The target is a Cupin type-2 domain-containing protein.

Target sequence: MNKENLTKKLKEEGFVNVYEWHDEPDTEYPEHAHKGAAALYILEGGVALDIGDEKIELREGDRFDVPAGKSHTAKVGSTGCIFLVGEMIEGDS

Starting minibinder: QNFFDFSGFFFLWEEDKEKLDELMQEIIKEGDVEERKVRKRLREEVPSLFFREIQLAYDYIVEEYEKQQAQQ

Every structure and binding outcome here is a computed prediction, and none has been measured.

## Variant 1

Problem: Does F10M+R52K reduce predicted binding to the target?

Solution: Yes, it reduces it. Binder Met10 rests on target Ile89, as Phe10 does. Lys52 keeps the backbone hydrogen bond to target Tyr19 but loses arginine's salt bridge with target Glu87, perhaps because lysine is shorter. Binder Ile54 also leaves target Trp21. The starting design stays.

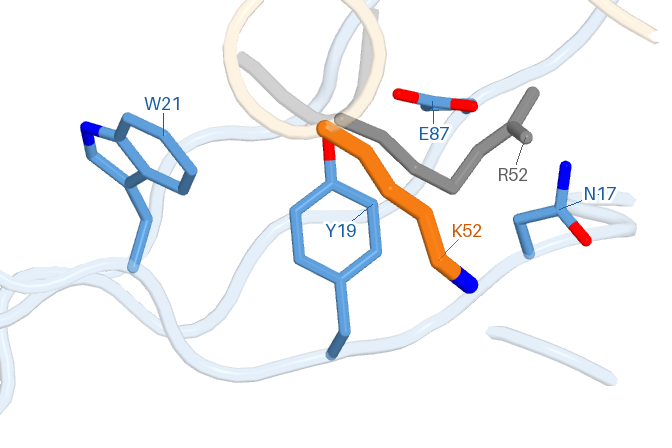
R52K near target Tyr19 and Glu87, with the old side chain gray, the new one orange and target residues blue. Each close-up shows one of several predicted models, with close polar atoms joined by dashes; some don't hold up in repeat predictions, and the text doesn't count them.

## Variant 2

Problem: Is P47A+F51K predicted to bind more tightly than the best design so far?

Solution: No, far less tightly. Binder Phe51, in the third helix, sits among target Tyr19, Trp21, Tyr29, Phe83 and Val85. Lysine gains a salt bridge with target Asp23 and a hydrogen bond to Tyr29, but these probably cannot repay putting a charge in so hydrophobic a pocket. Binder Ala47 also loses proline's contact with target Pro30.

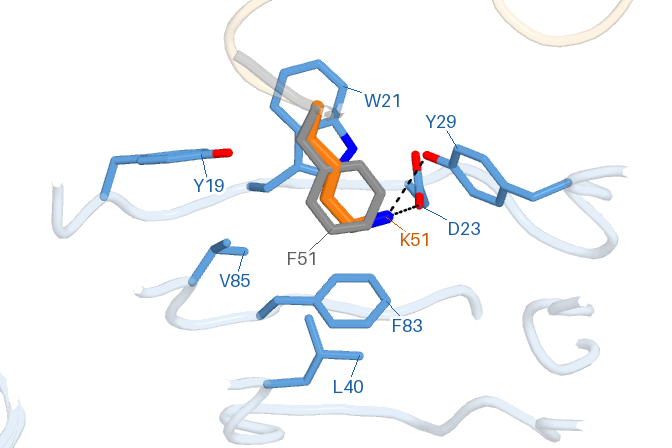
F51K among target Tyr19, Trp21, Asp23, Tyr29, Phe83 and Val85.

## Variant 3

Problem: Does predicted binding get worse or better with F10V+P47S?

Solution: Worse, most likely. Binder Val10 still meets target Ile89. Pro47 lies against target Pro30 and His32, whereas serine only grazes Glu31 and His32. Proline's rigid ring may help shape this binder loop, though either swap could be responsible.

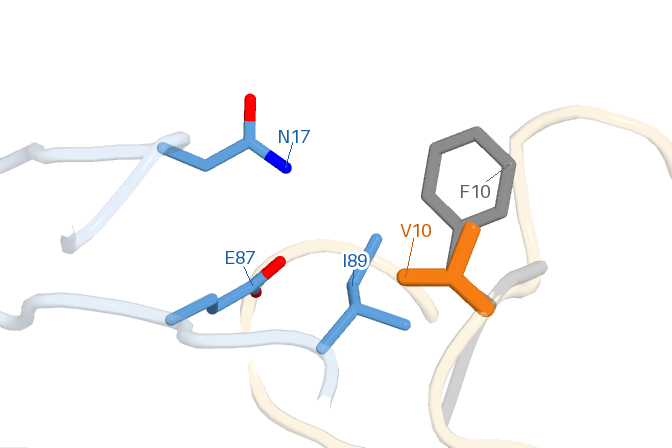
F10V beside target Asn17, Glu87 and Ile89.

## Variant 4

Problem: Is F11Y+L12Q predicted to be worse at binding than the best design so far?

Solution: Yes, much worse. Binder Phe11 lies along target His34, Gly36, Ala37 and Glu87, with a backbone hydrogen bond to Lys35. Tyr11 merely brushes Lys35. Binder Gln12, replacing a largely unengaged leucine, now meets target His34 and Lys35 and bonds to the Ala33 backbone. The loop appears to have shifted, giving up more than it gains.

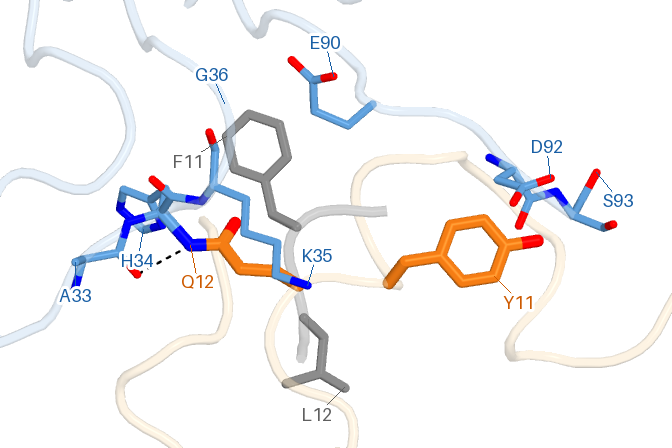
F11Y+L12Q near target Ala33, His34, Lys35 and Gly36, with the old binder laid onto the new pose.

## Variant 5

Problem: Does L49N+F50N reduce predicted binding?

Solution: Yes, sharply, and the binder can no longer be placed with confidence. Its Leu49 has no consistent target contact, while Phe50 covers target His34, Ala38, Val85 and Glu87. A small polar asparagine plausibly suits that patch poorly, but the uncertain pose cannot show this.

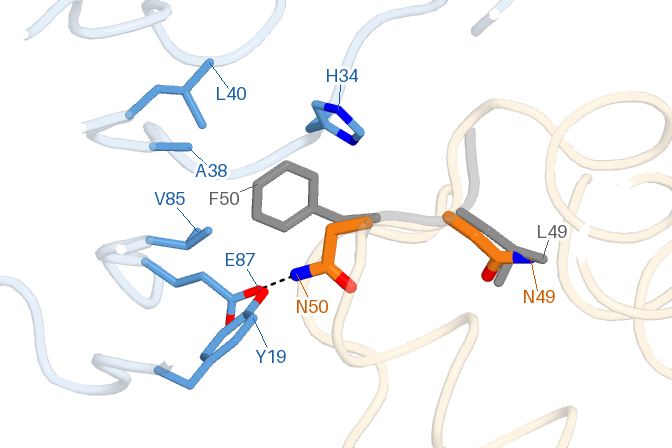
L49N+F50N near target His34, Ala38, Val85 and Glu87.

## Variant 6

Problem: Is F11L+R43M expected to bind more tightly than the best design so far?

Solution: No, much less tightly. Binder Leu11 keeps most of phenylalanine's contacts, missing only target Ala37. In the second helix, Arg43 lies on target Thr27 and Tyr29 and hydrogen-bonds to the Glu28 backbone. Methionine has no side-chain donor and retains only Tyr29. The salt bridge from binder Arg52 to target Glu87 also breaks, so the cost may be shared.

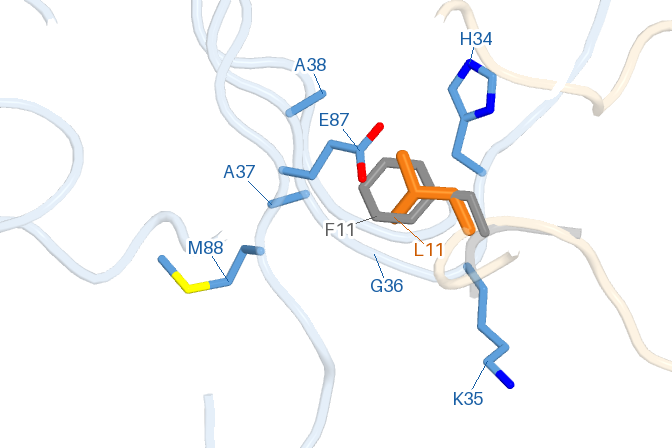
F11L beside target His34, Gly36, Ala37 and Glu87.

## Variant 7

Problem: Should we expect worse or better binding from F11H+F51L?

Solution: Worse, most likely. Binder His11 bonds to the backbone of target Gly36 but leaves Ala37 and Glu87, and the bond to target Lys35 passes to binder Leu12. Binder Trp13 slips off target His34. Leu51 is hydrophobic yet misses target Phe83 and Val85, which suggests an underfilled pocket.

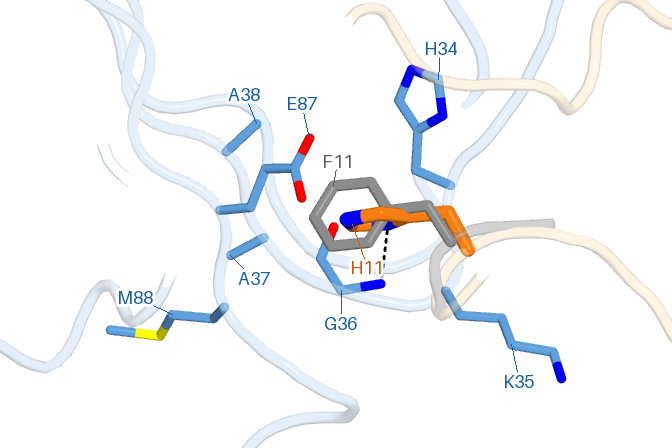
F11H beside target His34, Lys35, Gly36 and Glu87.

## Variant 8

Problem: Is F10M+S48T a worse predicted binder than the best design so far?

Solution: Yes, worse, so the starting design still stands. Binder Met10 keeps target Ile89, and Thr48 makes a backbone hydrogen bond to target His34, which serine only skims. However, binder Phe11 loses its backbone bond to neighbouring target Lys35. The exchange may be unfavorable.

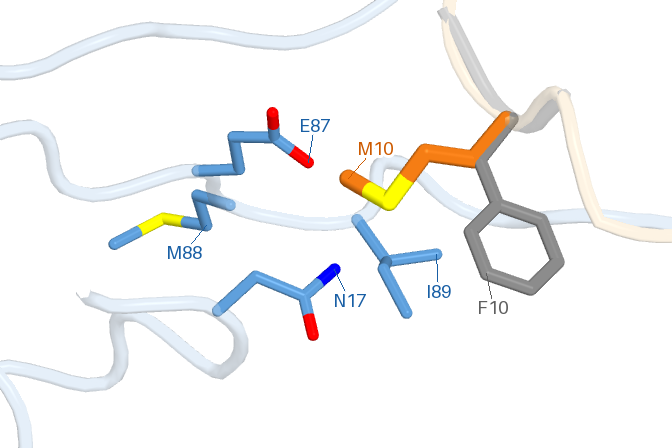
F10M beside target Glu87, Met88 and Ile89.

## Variant 9

Problem: Does F11M+R36K reduce predicted binding?

Solution: No, it increases it, and both swaps are carried forward. Binder Met11 preserves the backbone bond to target Lys35 and exchanges Ala37 for Ala38. In the second helix, Lys36 forms a salt bridge with target Glu24, which arginine hardly reaches. Binder Trp13 gains target Gly69 and binder Ser48 makes a backbone bond to target His34, although binder Pro47 leaves target Pro30. Flexible methionine may let the loops settle, and the charge pair may help, but their effects cannot be separated.

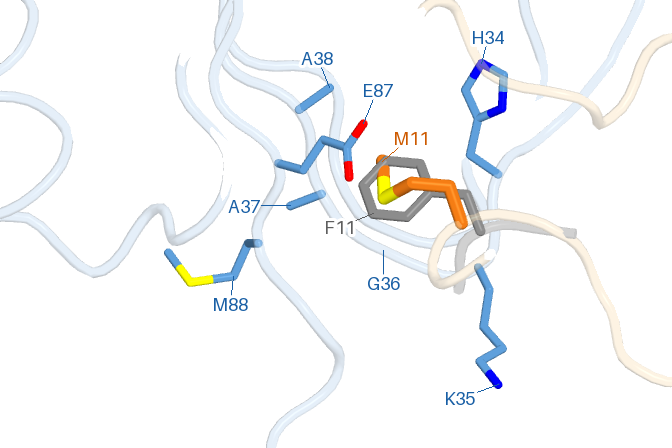
F11M beside target His34, Lys35, Gly36, Ala38 and Glu87.

## Variant 10

Problem: Is M11Y+P47E predicted to bind more tightly than the best design so far?

Solution: No, far less tightly. Binder Tyr11 adds hydrogen bonds to the backbones of target Ala37 and Met88, but binder Trp13 loses target His34 and Gly69. The bulky ring may disturb its neighbour. Binder Glu47, like the proline it replaces here, makes only glancing contact, though it brings a like charge near target Glu31.

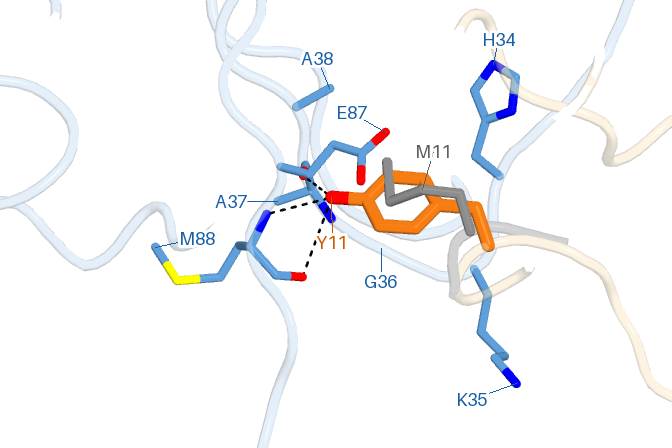
M11Y beside target His34, Ala37, Glu87 and Met88.

## Variant 11

Problem: Does modelled binding get worse or better with F51V+R52K?

Solution: Much worse, most likely. Binder Val51 seems too short to reach target Phe83 and Val85. Lys52 loses both the salt bridge with target Glu87 and the backbone bond to target Tyr19. The loosening spreads, as binder Met11, Ser48 and Ile54 lose their holds on target Ala38, His34 and Trp21, respectively.

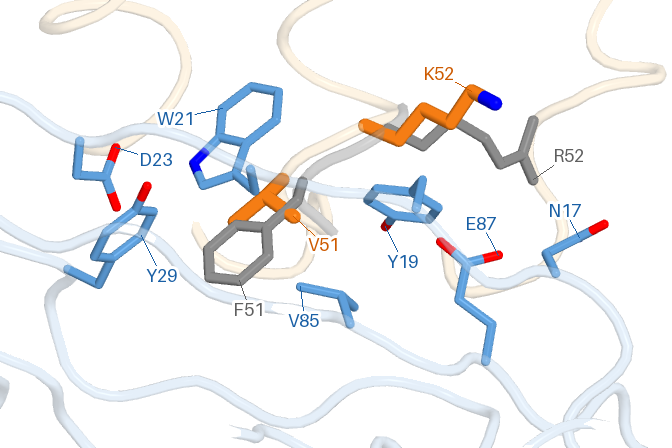
F51V+R52K near target Tyr19, Trp21, Tyr29, Val85 and Glu87.

## Variant 12

Problem: Is M11F+F51L expected to bind worse than the best design so far?

Solution: Yes, far worse. Restoring binder Phe11 trades target Ala38 back for Ala37. Two gains from variant 9 disappear: binder Trp13 against target Gly69, and the bond from binder Ser48 to target His34. Binder Leu51 reaches target Val85 this time but again misses Phe83.

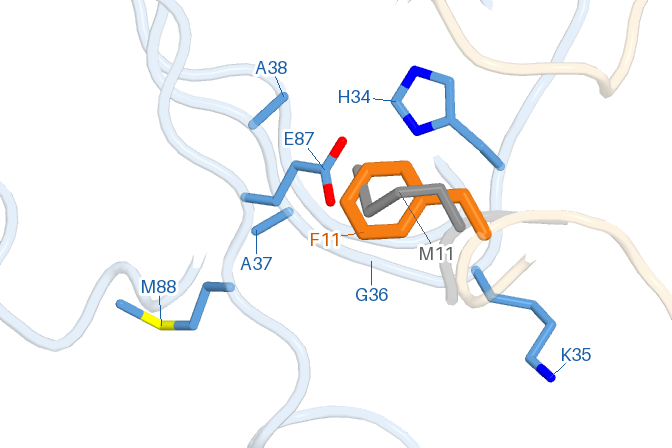
M11F beside target His34, Gly36, Ala37 and Ala38.

## Variant 13

Problem: Does M11F+F51M reduce predicted binding?

Solution: Yes, greatly. Binder Met51 reaches target Phe83 and Val85 but loses Tyr29, suggesting that a slender chain cannot cover the pocket as a ring does. With Phe11 restored, binder Trp13 picks up target Ala33, but the same Trp13 and Ser48 contacts vanish as in variant 12. This hints that Met11 supports them.

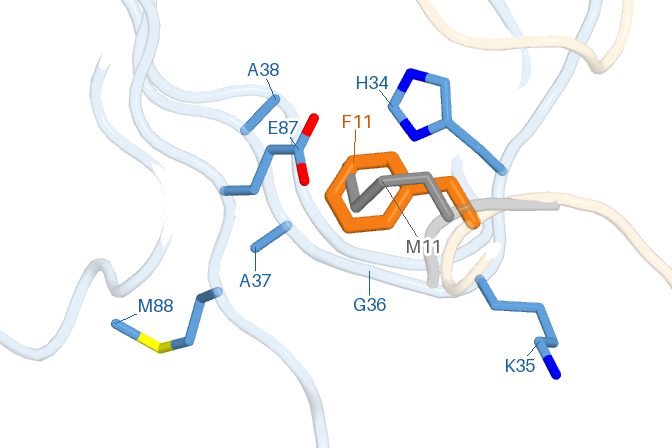
M11F near target Lys35, Ala37, Ala38 and Glu87.

## Variant 14

Problem: Is L12F+R43E predicted to bind more tightly than the best design so far?

Solution: No, much less tightly. Binder Phe12 only skims target Lys35, as leucine does. Glu43 keeps target Tyr29 but loses Thr27 and the bond to the Glu28 backbone, and its negative charge probably suits this acidic stretch poorly. Binder Met11 also leaves target Ala38, while Trp13 loses target Gly69 and its bond to Ala33.

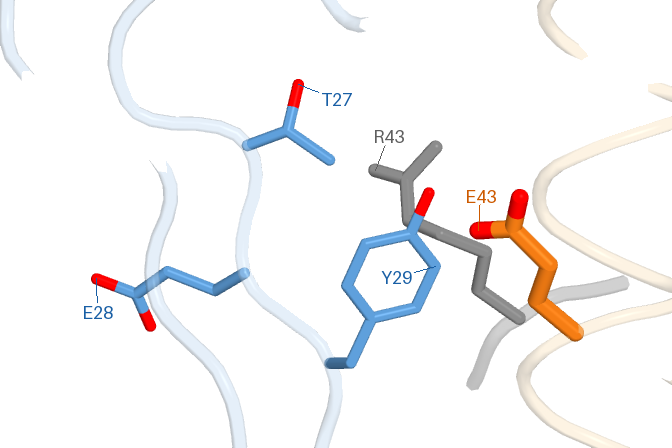
R43E beside target Thr27, Glu28 and Tyr29.

## Variant 15

Problem: Does predicted binding get worse or better with F10S+F50M?

Solution: Better, most likely, and both swaps are kept. Binder Ser10 still touches target Ile89, so that contact needs no ring. Met50 stays nonpolar and holds target His34, Ala38 and Glu87, giving up Val85. Binder Arg52 gains target Asn17, but Met11 loses target His34 and Ala38, and binder Gln55 leaves target Trp21. With so much lost, the contacts do not explain the improvement.

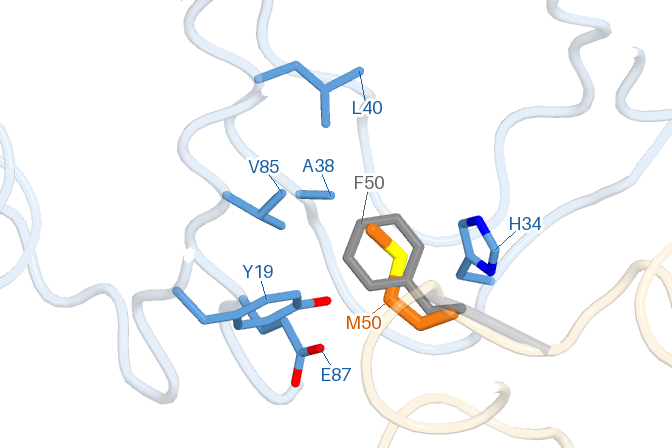
F50M among target His34, Ala38, Val85 and Glu87.

## Variant 16

Problem: Is R43Y+S48K a worse predicted binder than the best design so far?

Solution: Yes, much worse. Binder Lys48 preserves the bond to target His34, which needs only its backbone. Tyr43 retains just target Tyr29, as methionine and glutamate do, suggesting that arginine's reach and hydrogen-bond donors matter here. Binder Trp13 also exchanges its hydrogen bond to target Ala33 for simple contact.

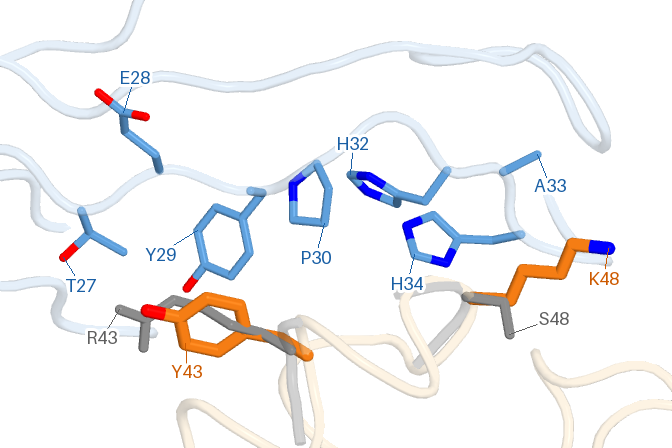
R43Y+S48K near target Thr27, Glu28, Tyr29 and His34.

## Variant 17

Problem: Does S10L+I54Y reduce predicted binding?

Solution: Yes, by a wide margin. Binder Leu10 touches target Ile89, as serine does, while binder Arg52 loses target Asn17. In the third helix, Ile54 rests on target Trp21, but tyrosine meets Tyr29 instead. Its larger ring may not fit the isoleucine's place, though either swap could contribute.

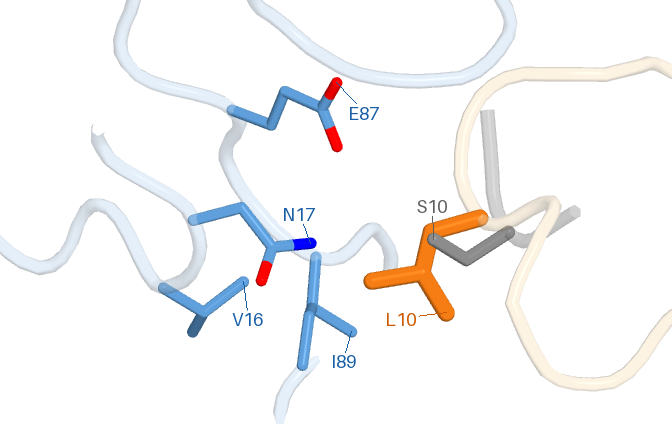
S10L beside target Val16, Asn17 and Ile89.

## What the target wants

The best design overall is variant 15, carrying F10S+F11M+R36K+F50M. It is predicted to bind far better than the start, with a confidently modelled interface.

Final sequence: QNFFDFSGFSMLWEEDKEKLDELMQEIIKEGDVEEKKVRKRLREEVPSLMFREIQLAYDYIVEEYEKQQAQQ

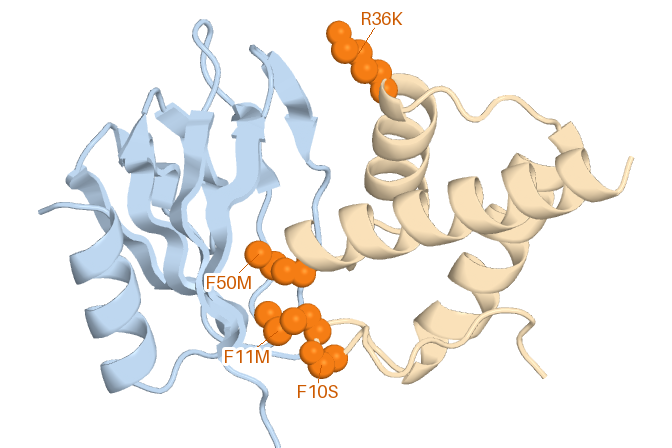
The final complex, with the target pale blue, the binder pale orange and side chains that differ from the start as orange spheres.

Swaps always come in pairs here, so preferences at single positions are inferences. The predictions favor binder Phe51 filling the pocket of target Tyr19, Trp21, Tyr29, Phe83 and Val85, with binder Ile54 and Arg39 also against Trp21. Around it they favor positive side chains: binder Arg52 paired with target Glu87, Arg43 bonded to the target Glu28 backbone, and Lys36 paired with target Glu24.

In the binder's loops, they favor flexible, nonpolar methionines at 11 and 50, a small serine at 10, and Pro47 against target His32. Hydrogen bonds from binder Trp13, Ser48 and Met11 hold the target loop at Ala33, His34 and Lys35, respectively.

The predictions argue against smaller or charged residues at binder position 51, replacing Arg43 or Arg52, asparagines at 49 and 50 together, and tyrosine at 11 or 54. They favor new hydrogen bonds only where the existing fit survives.